# Side-chain replacements in a nanobody designed against a SocA-like Panacea domain protein

The target was a bacterial antitoxin SocA-like Panacea domain-containing protein, and the sequence used may represent a single domain of it. The site was a largely helical surface, with adjoining loop residues, that presented aliphatic, aromatic and charged side chains. The binder was a nanobody (VHH) of 126 residues. All structures and binding effects described here were computed rather than measured.

Target sequence: MLTAKQVAEYFLTKADPEVGDEISNLKLQKLCYYAQGFSLALYDRPLFSGEIQAWMHGPVIPEIYHCYKENGSKGISAPEGLDFSSYDEDTRELLDEVFDVYGQFSAWKLRNMTHEEAPWIDAWDPDRGASVITHASLGKFFKGRLNG

Starting binder sequence: QVQLVETGGGLVQPGGSLRLSCTASGFLFVFKDNRWVRQAPGKGLEWLSGIDVLDGSTTYADSVKGRFTISRDNAKNTLYLQMNSLQPDDTAVYFCAAAKKGSGVPGSDLSGVLYWGQGTQVTVSS

The predicted pose of the binder on its target:
């Protein structure tokens, strides 16, 4: 099982800044959210430790959010020299597939997509904010995605 | 190494039914747009049906709507096409395909296809 930061760093290295393909904090949150959901559905285990919460603009992993909050809405630079040899093959395949599908969308498009999905809808409480999106809620929804 | 293998083709009488299968290795159908396409003798490729990667919704060409049903078994990594009420002009080589998201325009848009199967022959004849 990875840390939330390890998952975020993997996605940041997938972006190609030379073609203007940088990942914002908002987009990073959505990519990590989808990766966790599919891990629970495919492998019946979390990909990373750490909570996912329903915020106004969709699911957020607070640990990752705070790591990059100083970037504001700007793209986050990939760290250099990362070694992914400790990521097993199934984990890298999952992260690559999630990036291939969801990485093509803007942060705002991803945000709007999560607003149409049960994990965020069922957890969002405008009076309290920041309610937890449980692993049970994620697993149920994403298993439904796998089954069609 | 990516491979798509179609099975289930063959000879069938008009009005008959066939079920095509397409098993993938080297990738997962759930992470791609899934498609069935056919090529009749002397004709171009005709898109028939697809499953959208994002919400799993299915779409159909007007020529097959109501007769064909696309489905998927994620545990077997297998795509299906149930074909009912087959007629002689359904005779073709049938291909499964997997496409990158962003190519989900229904009809004839094949520009985003990453992987093709080898095709399976379906012949509808008395």

Residues were numbered sequentially along each chain, without an antibody numbering scheme. The starting binder met the target through its three complementarity-determining loops (CDR1, CDR2 and CDR3) and framework residue Asn74. Each candidate was made from, and compared with, the best design at that point, termed the current lead.

## CDR3 and CDR2 around target Gln104 and Phe105

The first candidate carried p.Ser103Val in CDR3, where the serine had made no persistent contact with the target. The predicted call was better binding. Binder Val103 rested against target Gln104 and formed a hydrogen bond to it through the binder backbone. A β-branched side chain may have both supplied nonpolar surface and steadied the loop in a shape suited to that bond. This candidate became the current lead.

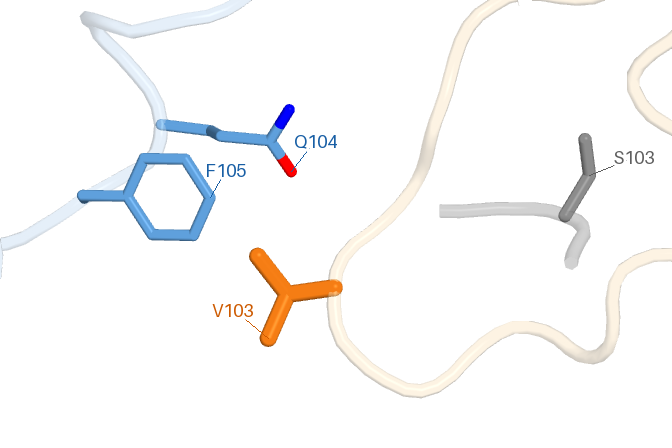
The p.Ser103Val replacement beside target Gln104 and Phe105, with the old binder laid onto the new pose, the old side chain in gray, the new one in orange and target residues in blue. Throughout, dashed lines are the polar contacts of just the one model drawn; the text counts only contacts that most of the models share.

The next candidate combined p.Leu54Ile in CDR2 with p.Val103Ile in CDR3. In the current lead, binder Leu54 lay against target Phe105, and binder Val103 engaged target Gln104. With both replacements made, binding was predicted to be comparable. Binder Ile54 touched target Phe105 and Met113 and made a backbone hydrogen bond to target Arg145, while binder Ile103 kept the valine's interactions and also reached target Phe105. The added contacts brought no evident gain, although opposing effects of the two replacements could not be excluded. The current lead was retained.

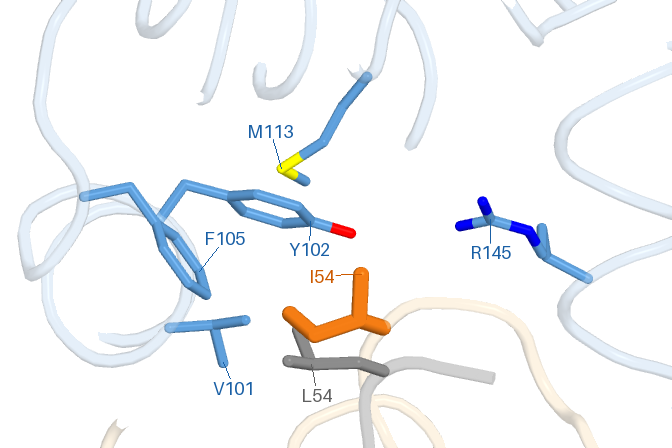
The p.Leu54Ile replacement among target Val101, Tyr102, Phe105, Met113 and Arg145.

Replacement p.Leu54Glu put a carboxylate at the CDR2 position where leucine had contacted target Phe105. For the binder in complex with the target, this was modelled as a strongly affinity-reducing change. No reliable bound arrangement emerged, so new contacts could not be assigned. A charged group would probably have had to shed water beside the aromatic ring with little compensation. The replacement was not kept.

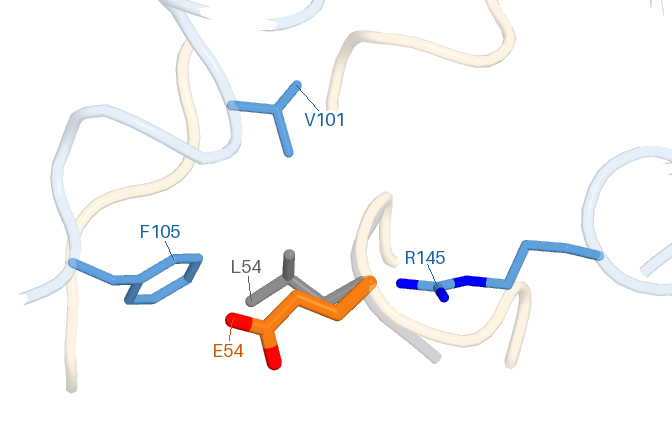
The p.Leu54Glu replacement with target Val101, Phe105 and Arg145.

In p.Leu54Gln, the same leucine next to target Phe105 was exchanged for a neutral amide. The sequence containing it was predicted to bind far more loosely, and the current lead stood. The placement of the binder was again uncertain. Because glutamine resembles glutamate in shape but has no charge, the result suggested that polarity, or the loss of a branched hydrocarbon, was enough to disrupt this contact.

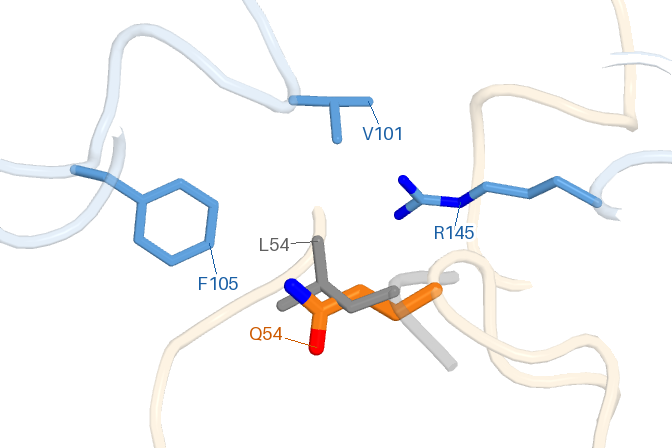
The p.Leu54Gln replacement with target Val101, Phe105 and Arg145.

Another candidate paired p.Asn34Met in CDR1 with p.Val103Ile in CDR3. Binder Asn34 had no lasting target contact, whereas binder Val103 touched target Gln104 and hydrogen-bonded to it through the backbone. The binder carrying both was predicted to outperform the current lead, and both were carried forward.

Binder Met34 likewise made no lasting contact, and Ile103 preserved the valine's interactions, so the differences lay elsewhere. Binder Leu28 gained contact with target Glu93 and Glu97, and binder Leu54 with target Val101. Binder Phe31, Val53 and Lys100 lost contact with target Leu42, Val101 and Asp100, respectively. Methionine may have repositioned the loops by altering packing within the nanobody, but neither replacement was tested alone and neither could be given the credit.

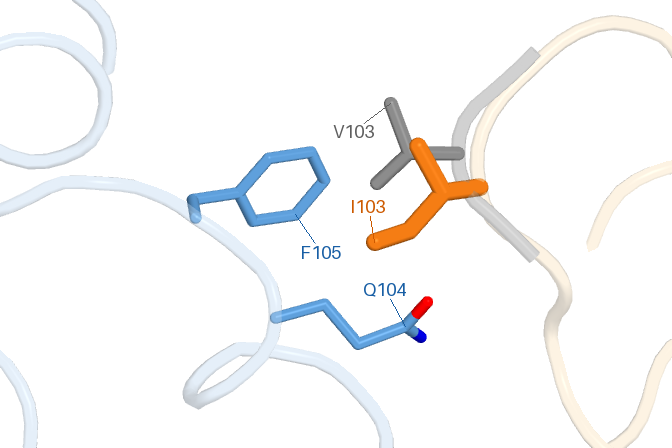
The p.Val103Ile replacement beside target Gln104 and Phe105.

## CDR1 and CDR2 against the target helices

Replacement p.Phe31Met altered a CDR1 residue whose ring sat among target Phe38, Leu94, Glu97, Val98 and Val101. The computed verdict was an impaired binder. Met31 retained most of these neighbors but no longer reached target Leu94. A slender, flexible thioether probably filled this mostly nonpolar patch less completely than a broad, rigid ring. Phenylalanine was retained.

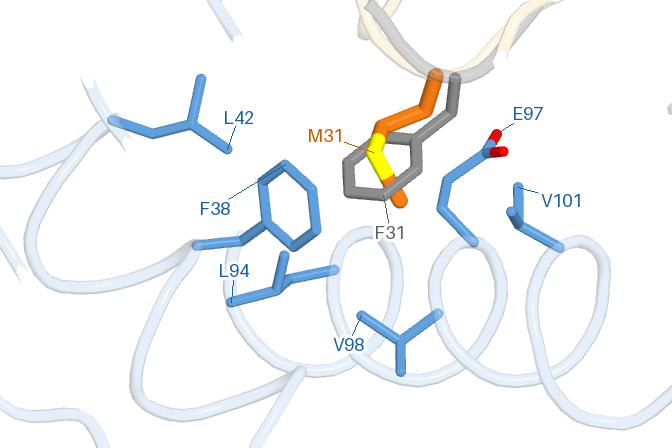
The p.Phe31Met replacement among target Phe38, Leu42, Leu94, Glu97, Val98 and Val101.

With p.Leu54Asp, a short acidic side chain entered CDR2. The leucine at this stage touched target Val101, Tyr102 and Phe105, and its backbone hydrogen-bonded to target Arg145. The predicted call was much worse binding, and the candidate was set aside. The complex could not be modelled with confidence. As with glutamate, the nearby target arginine apparently did not compensate for placing a carboxylate against nonpolar and aromatic surface.

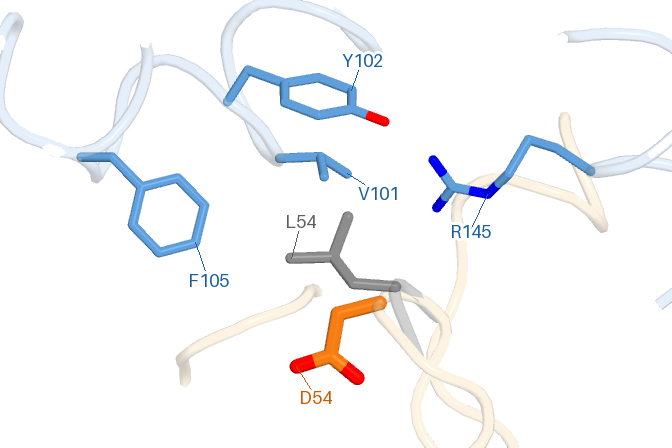
The p.Leu54Asp variant laid onto the earlier design's pose, with target Val101, Tyr102, Phe105 and Arg145.

Replacement p.Val30Ser introduced a small hydroxyl side chain in CDR1, where valine had leaned on target Leu146. With this change, binding was expected to be poorer. Binder Ser30 formed a hydrogen bond to the backbone of target Leu146. However, that leucine lost its packing with binder Asn74 and its backbone-to-backbone hydrogen bond with binder Ala75, and binder Phe31 parted from target Leu94. The new polar bond seemed not to repay the loss of a nonpolar contact that helped seat the neighboring residues. Valine stayed in the current lead.

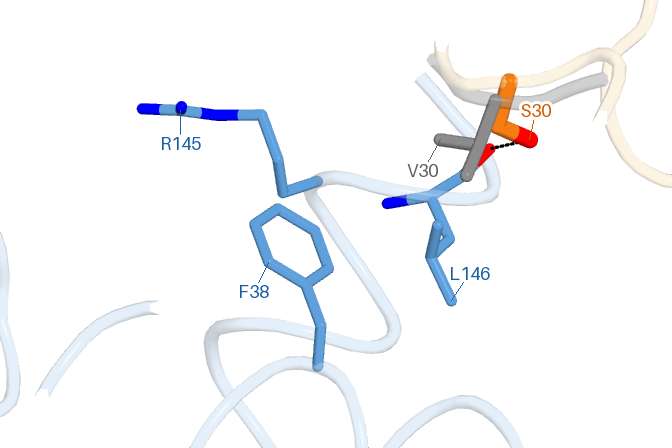
The p.Val30Ser replacement near target Phe38, Arg145 and Leu146.

## CDR3 near target Gln104 and CDR1 near target Glu97

The candidate with p.Gly102Ile added a branched side chain to CDR3 at a glycine that had only grazed target Gln104. In the modelled complex, this was an affinity-enhancing change, and the candidate became the current lead. Binder Ile102 itself still made only marginal contact with target Gln104, but the adjacent binder Ile103 now reached target Phe105. Glycine permits many backbone conformations and isoleucine far fewer, so the benefit plausibly came from restraining the loop and positioning the neighbor.

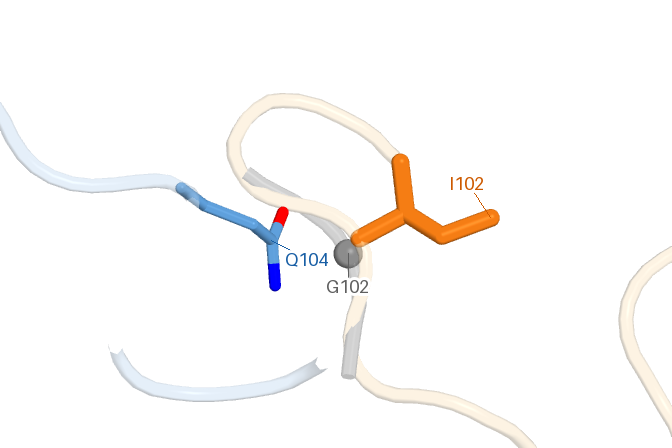
The p.Gly102Ile replacement beside target Gln104.

Replacement p.Leu28Tyr placed a phenol ring in CDR1, where leucine had lain along target Glu93 and Glu97. The sequence containing it was predicted to bind more loosely and was not carried forward. Binder Tyr28 kept both glutamate contacts, reached target Leu42 and hydrogen-bonded to target Tyr43. These contacts did not explain the outcome, although accommodating the larger ring may have carried a cost.

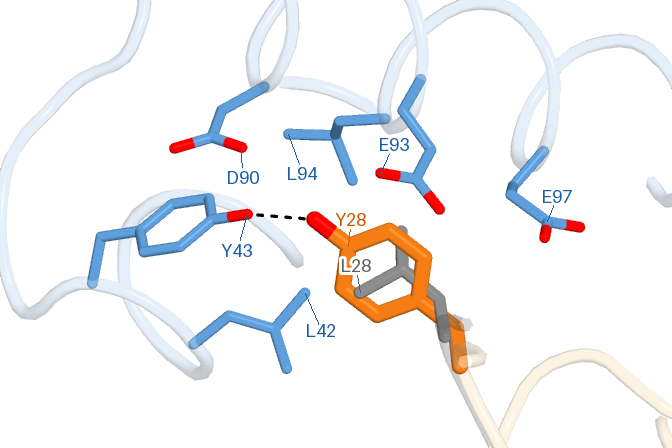
The p.Leu28Tyr replacement with target Leu42, Tyr43, Asp90, Glu93, Leu94 and Glu97.

Together, p.Leu28Arg and p.Lys32Asn moved a positive charge within CDR1. Binder Leu28 had contacted target Glu93 and Glu97, and binder Lys32 had formed a salt bridge with target Glu97. The binder carrying this pair was predicted to underperform the current lead by a wide margin.

Binder Arg28 formed salt bridges with both glutamates, touched target Leu42 and Glu97, and hydrogen-bonded to target Tyr43, whereas binder Asn32 found no stable partner. Binder Phe31 lost contact with target Leu94 and Val98, and binder Asn74 lost its hydrogen bond to the backbone of target Arg145. The new ion pairs may have come at the expense of seating the phenylalanine, but the contributions of the two replacements could not be separated. Neither was kept.

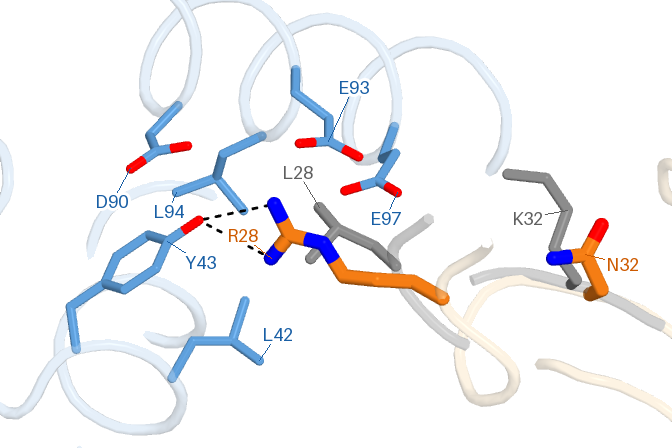
The p.Leu28Arg and p.Lys32Asn replacements with target Leu42, Tyr43, Asp90, Glu93, Leu94 and Glu97.

Replacement p.Phe31Tyr added a hydroxyl to the CDR1 ring surrounded by target Phe38, Leu94, Glu97, Val98 and Val101. The computed verdict was a severely impaired binder, leaving the current lead unchanged. No dependable model of the complex was obtained. The patch probably offered the hydroxyl too little room or no hydrogen-bonding partner, which would also account for the milder penalty predicted for nonpolar methionine.

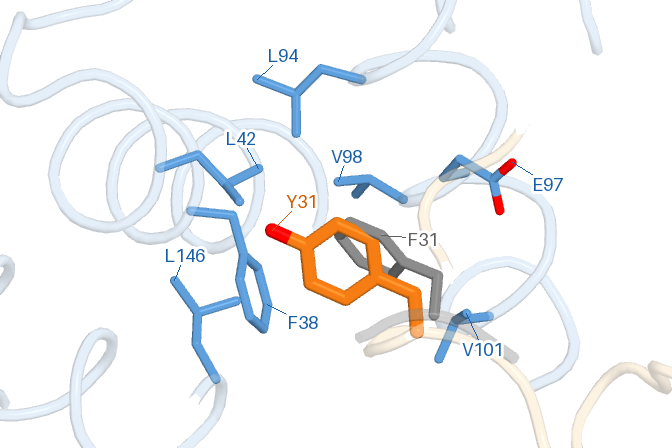
The p.Phe31Tyr replacement with target Phe38, Leu42, Leu94, Glu97, Val98, Val101 and Leu146.

## Contacts at target Gln104, Arg145 and Leu146

In p.Ile103Pro, a cyclic residue replaced the CDR3 isoleucine that touched target Gln104 and Phe105 and made a backbone hydrogen bond to the glutamine. The predicted call was worse binding. Binder Pro103 still rested on target Gln104 but lost both the hydrogen bond and the contact with target Phe105. Proline lacks a backbone amide hydrogen and constrains the chain's geometry, either of which could have broken the bond. Isoleucine was retained.

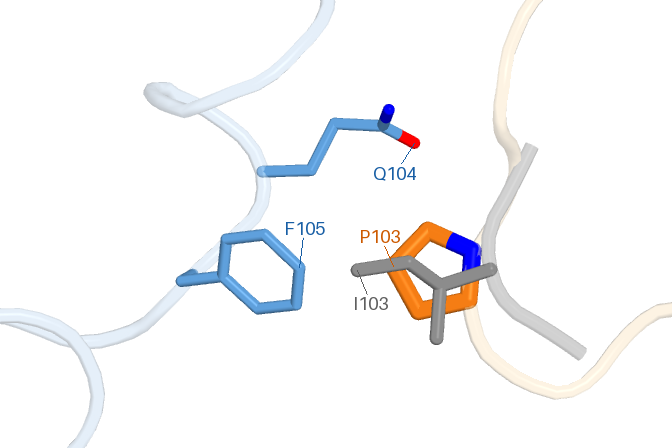
The p.Ile103Pro replacement beside target Gln104 and Phe105.

Replacement p.Val30Lys put a long, positively charged side chain where the CDR1 valine met target Leu146. With it in place, binding was expected to be far poorer. Binder Lys30 still touched target Leu146, but binder Leu54 lost its backbone hydrogen bond to target Arg145, and binder Asn74 lost its hydrogen bonds to the backbones of target Arg145 and Leu146. Taken with the serine result, this suggested that a compact nonpolar residue allowed this target segment to settle against the binder. The candidate was set aside.

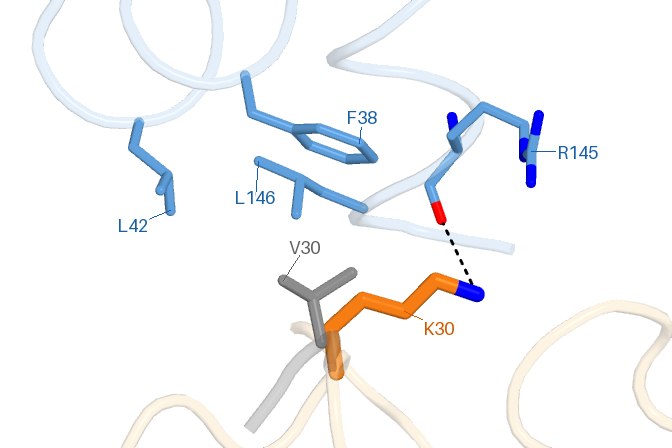
The p.Val30Lys replacement near target Phe38, Leu42, Arg145 and Leu146.

Replacement p.Lys101Asp reversed the charge of a CDR3 residue whose backbone hydrogen-bonded to target Gln104. For the bound nanobody, this was computed to be an affinity-reducing change, and lysine was kept. Binder Asp101 preserved the hydrogen bond, and binder Val53 gained contact with target Val101, so direct contacts did not account for the decline. Longer-range repulsion from acidic target residues such as Glu97 and Asp100 was one possible cause.

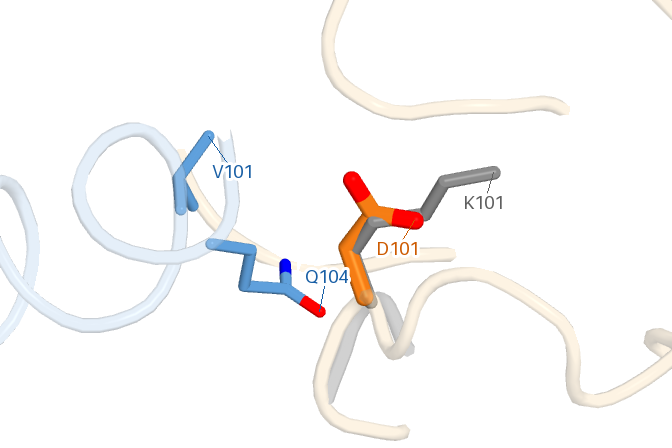
The binder's p.Lys101Asp replacement near target Val101 and Gln104.

Replacement p.Leu54Val shortened the CDR2 residue that contacted target Val101, Tyr102 and Phe105 and made a backbone hydrogen bond to target Arg145. The sequence containing it was predicted to bind more tightly and became the current lead. Binder Val54 kept the hydrogen bond and the contact with target Phe105, but no longer touched target Val101 or Tyr102. Elsewhere, binder Val30 gained contact with target Phe38. A smaller side chain that remained nonpolar may have let CDR1 sit more closely, without the penalty inferred for glutamate, glutamine and aspartate.

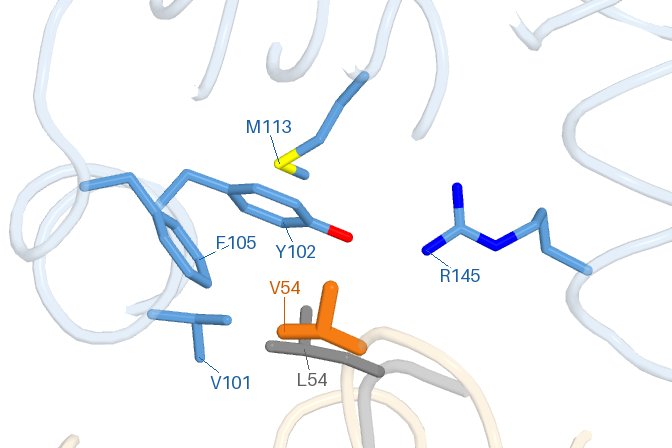
The p.Leu54Val replacement among target Val101, Tyr102, Phe105, Met113 and Arg145.

## The interface as a whole

The best design overall differed from the start by p.Asn34Met, p.Leu54Val, p.Gly102Ile and p.Ser103Ile, the last reached by way of valine. It was predicted to bind far better than the starting design, and its interface was modelled with confidence.

Final binder sequence: QVQLVETGGGLVQPGGSLRLSCTASGFLFVFKDMRWVRQAPGKGLEWLSGIDVVDGSTTYADSVKGRFTISRDNAKNTLYLQMNSLQPDDTAVYFCAAAKKIIGVPGSDLSGVLYWGQGTQVTVSS

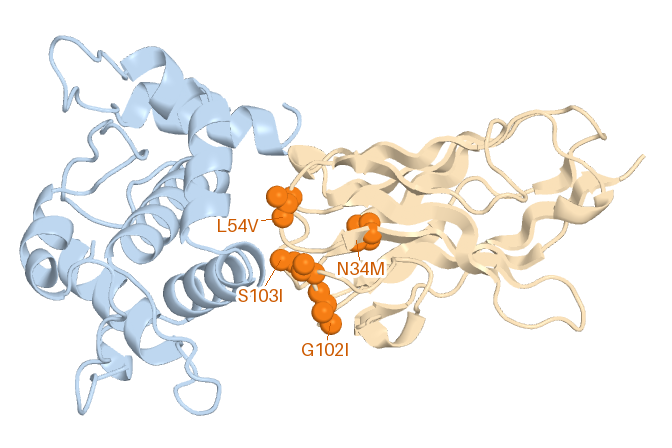
The whole final complex, with the target in pale blue, the binder in pale orange and the side chains that differ from the start as orange spheres.

In CDR1, the predictions favored phenylalanine at binder position 31, set among target Phe38, Leu94, Glu97, Val98 and Val101, and a compact valine at binder position 30 against target Phe38 and Leu146. Alongside them, binder Leu28 lay along target Glu93 and Glu97, and binder Lys32 paired with the latter. In CDR2, they favored a small, branched hydrocarbon at position 54 against target Phe105, with valine the best of those tried. Binder framework residues Asn74 and Ala75, which were not varied, hydrogen-bonded to the backbone of target Arg145 and Leu146.

In CDR3, the predictions favored lysine over aspartate at position 101, isoleucine over glycine at 102, and a β-branched nonpolar residue at 103. This arrangement kept backbone hydrogen bonds from binder positions 101 and 103 to target Gln104, with binder Lys100 resting on target Asp100. Binder Met34 was supported only as part of a pair.

The predictions disfavored acidic or amide side chains at binder position 54, serine or lysine at 30, methionine and especially tyrosine at 31, and proline at 103. They also disfavored tyrosine at 28, and arginine at 28 combined with asparagine at 32, even though both candidates made new polar contacts. Overall, they favored closely fitting nonpolar side chains and intact backbone hydrogen bonds over additional polar side-chain contacts.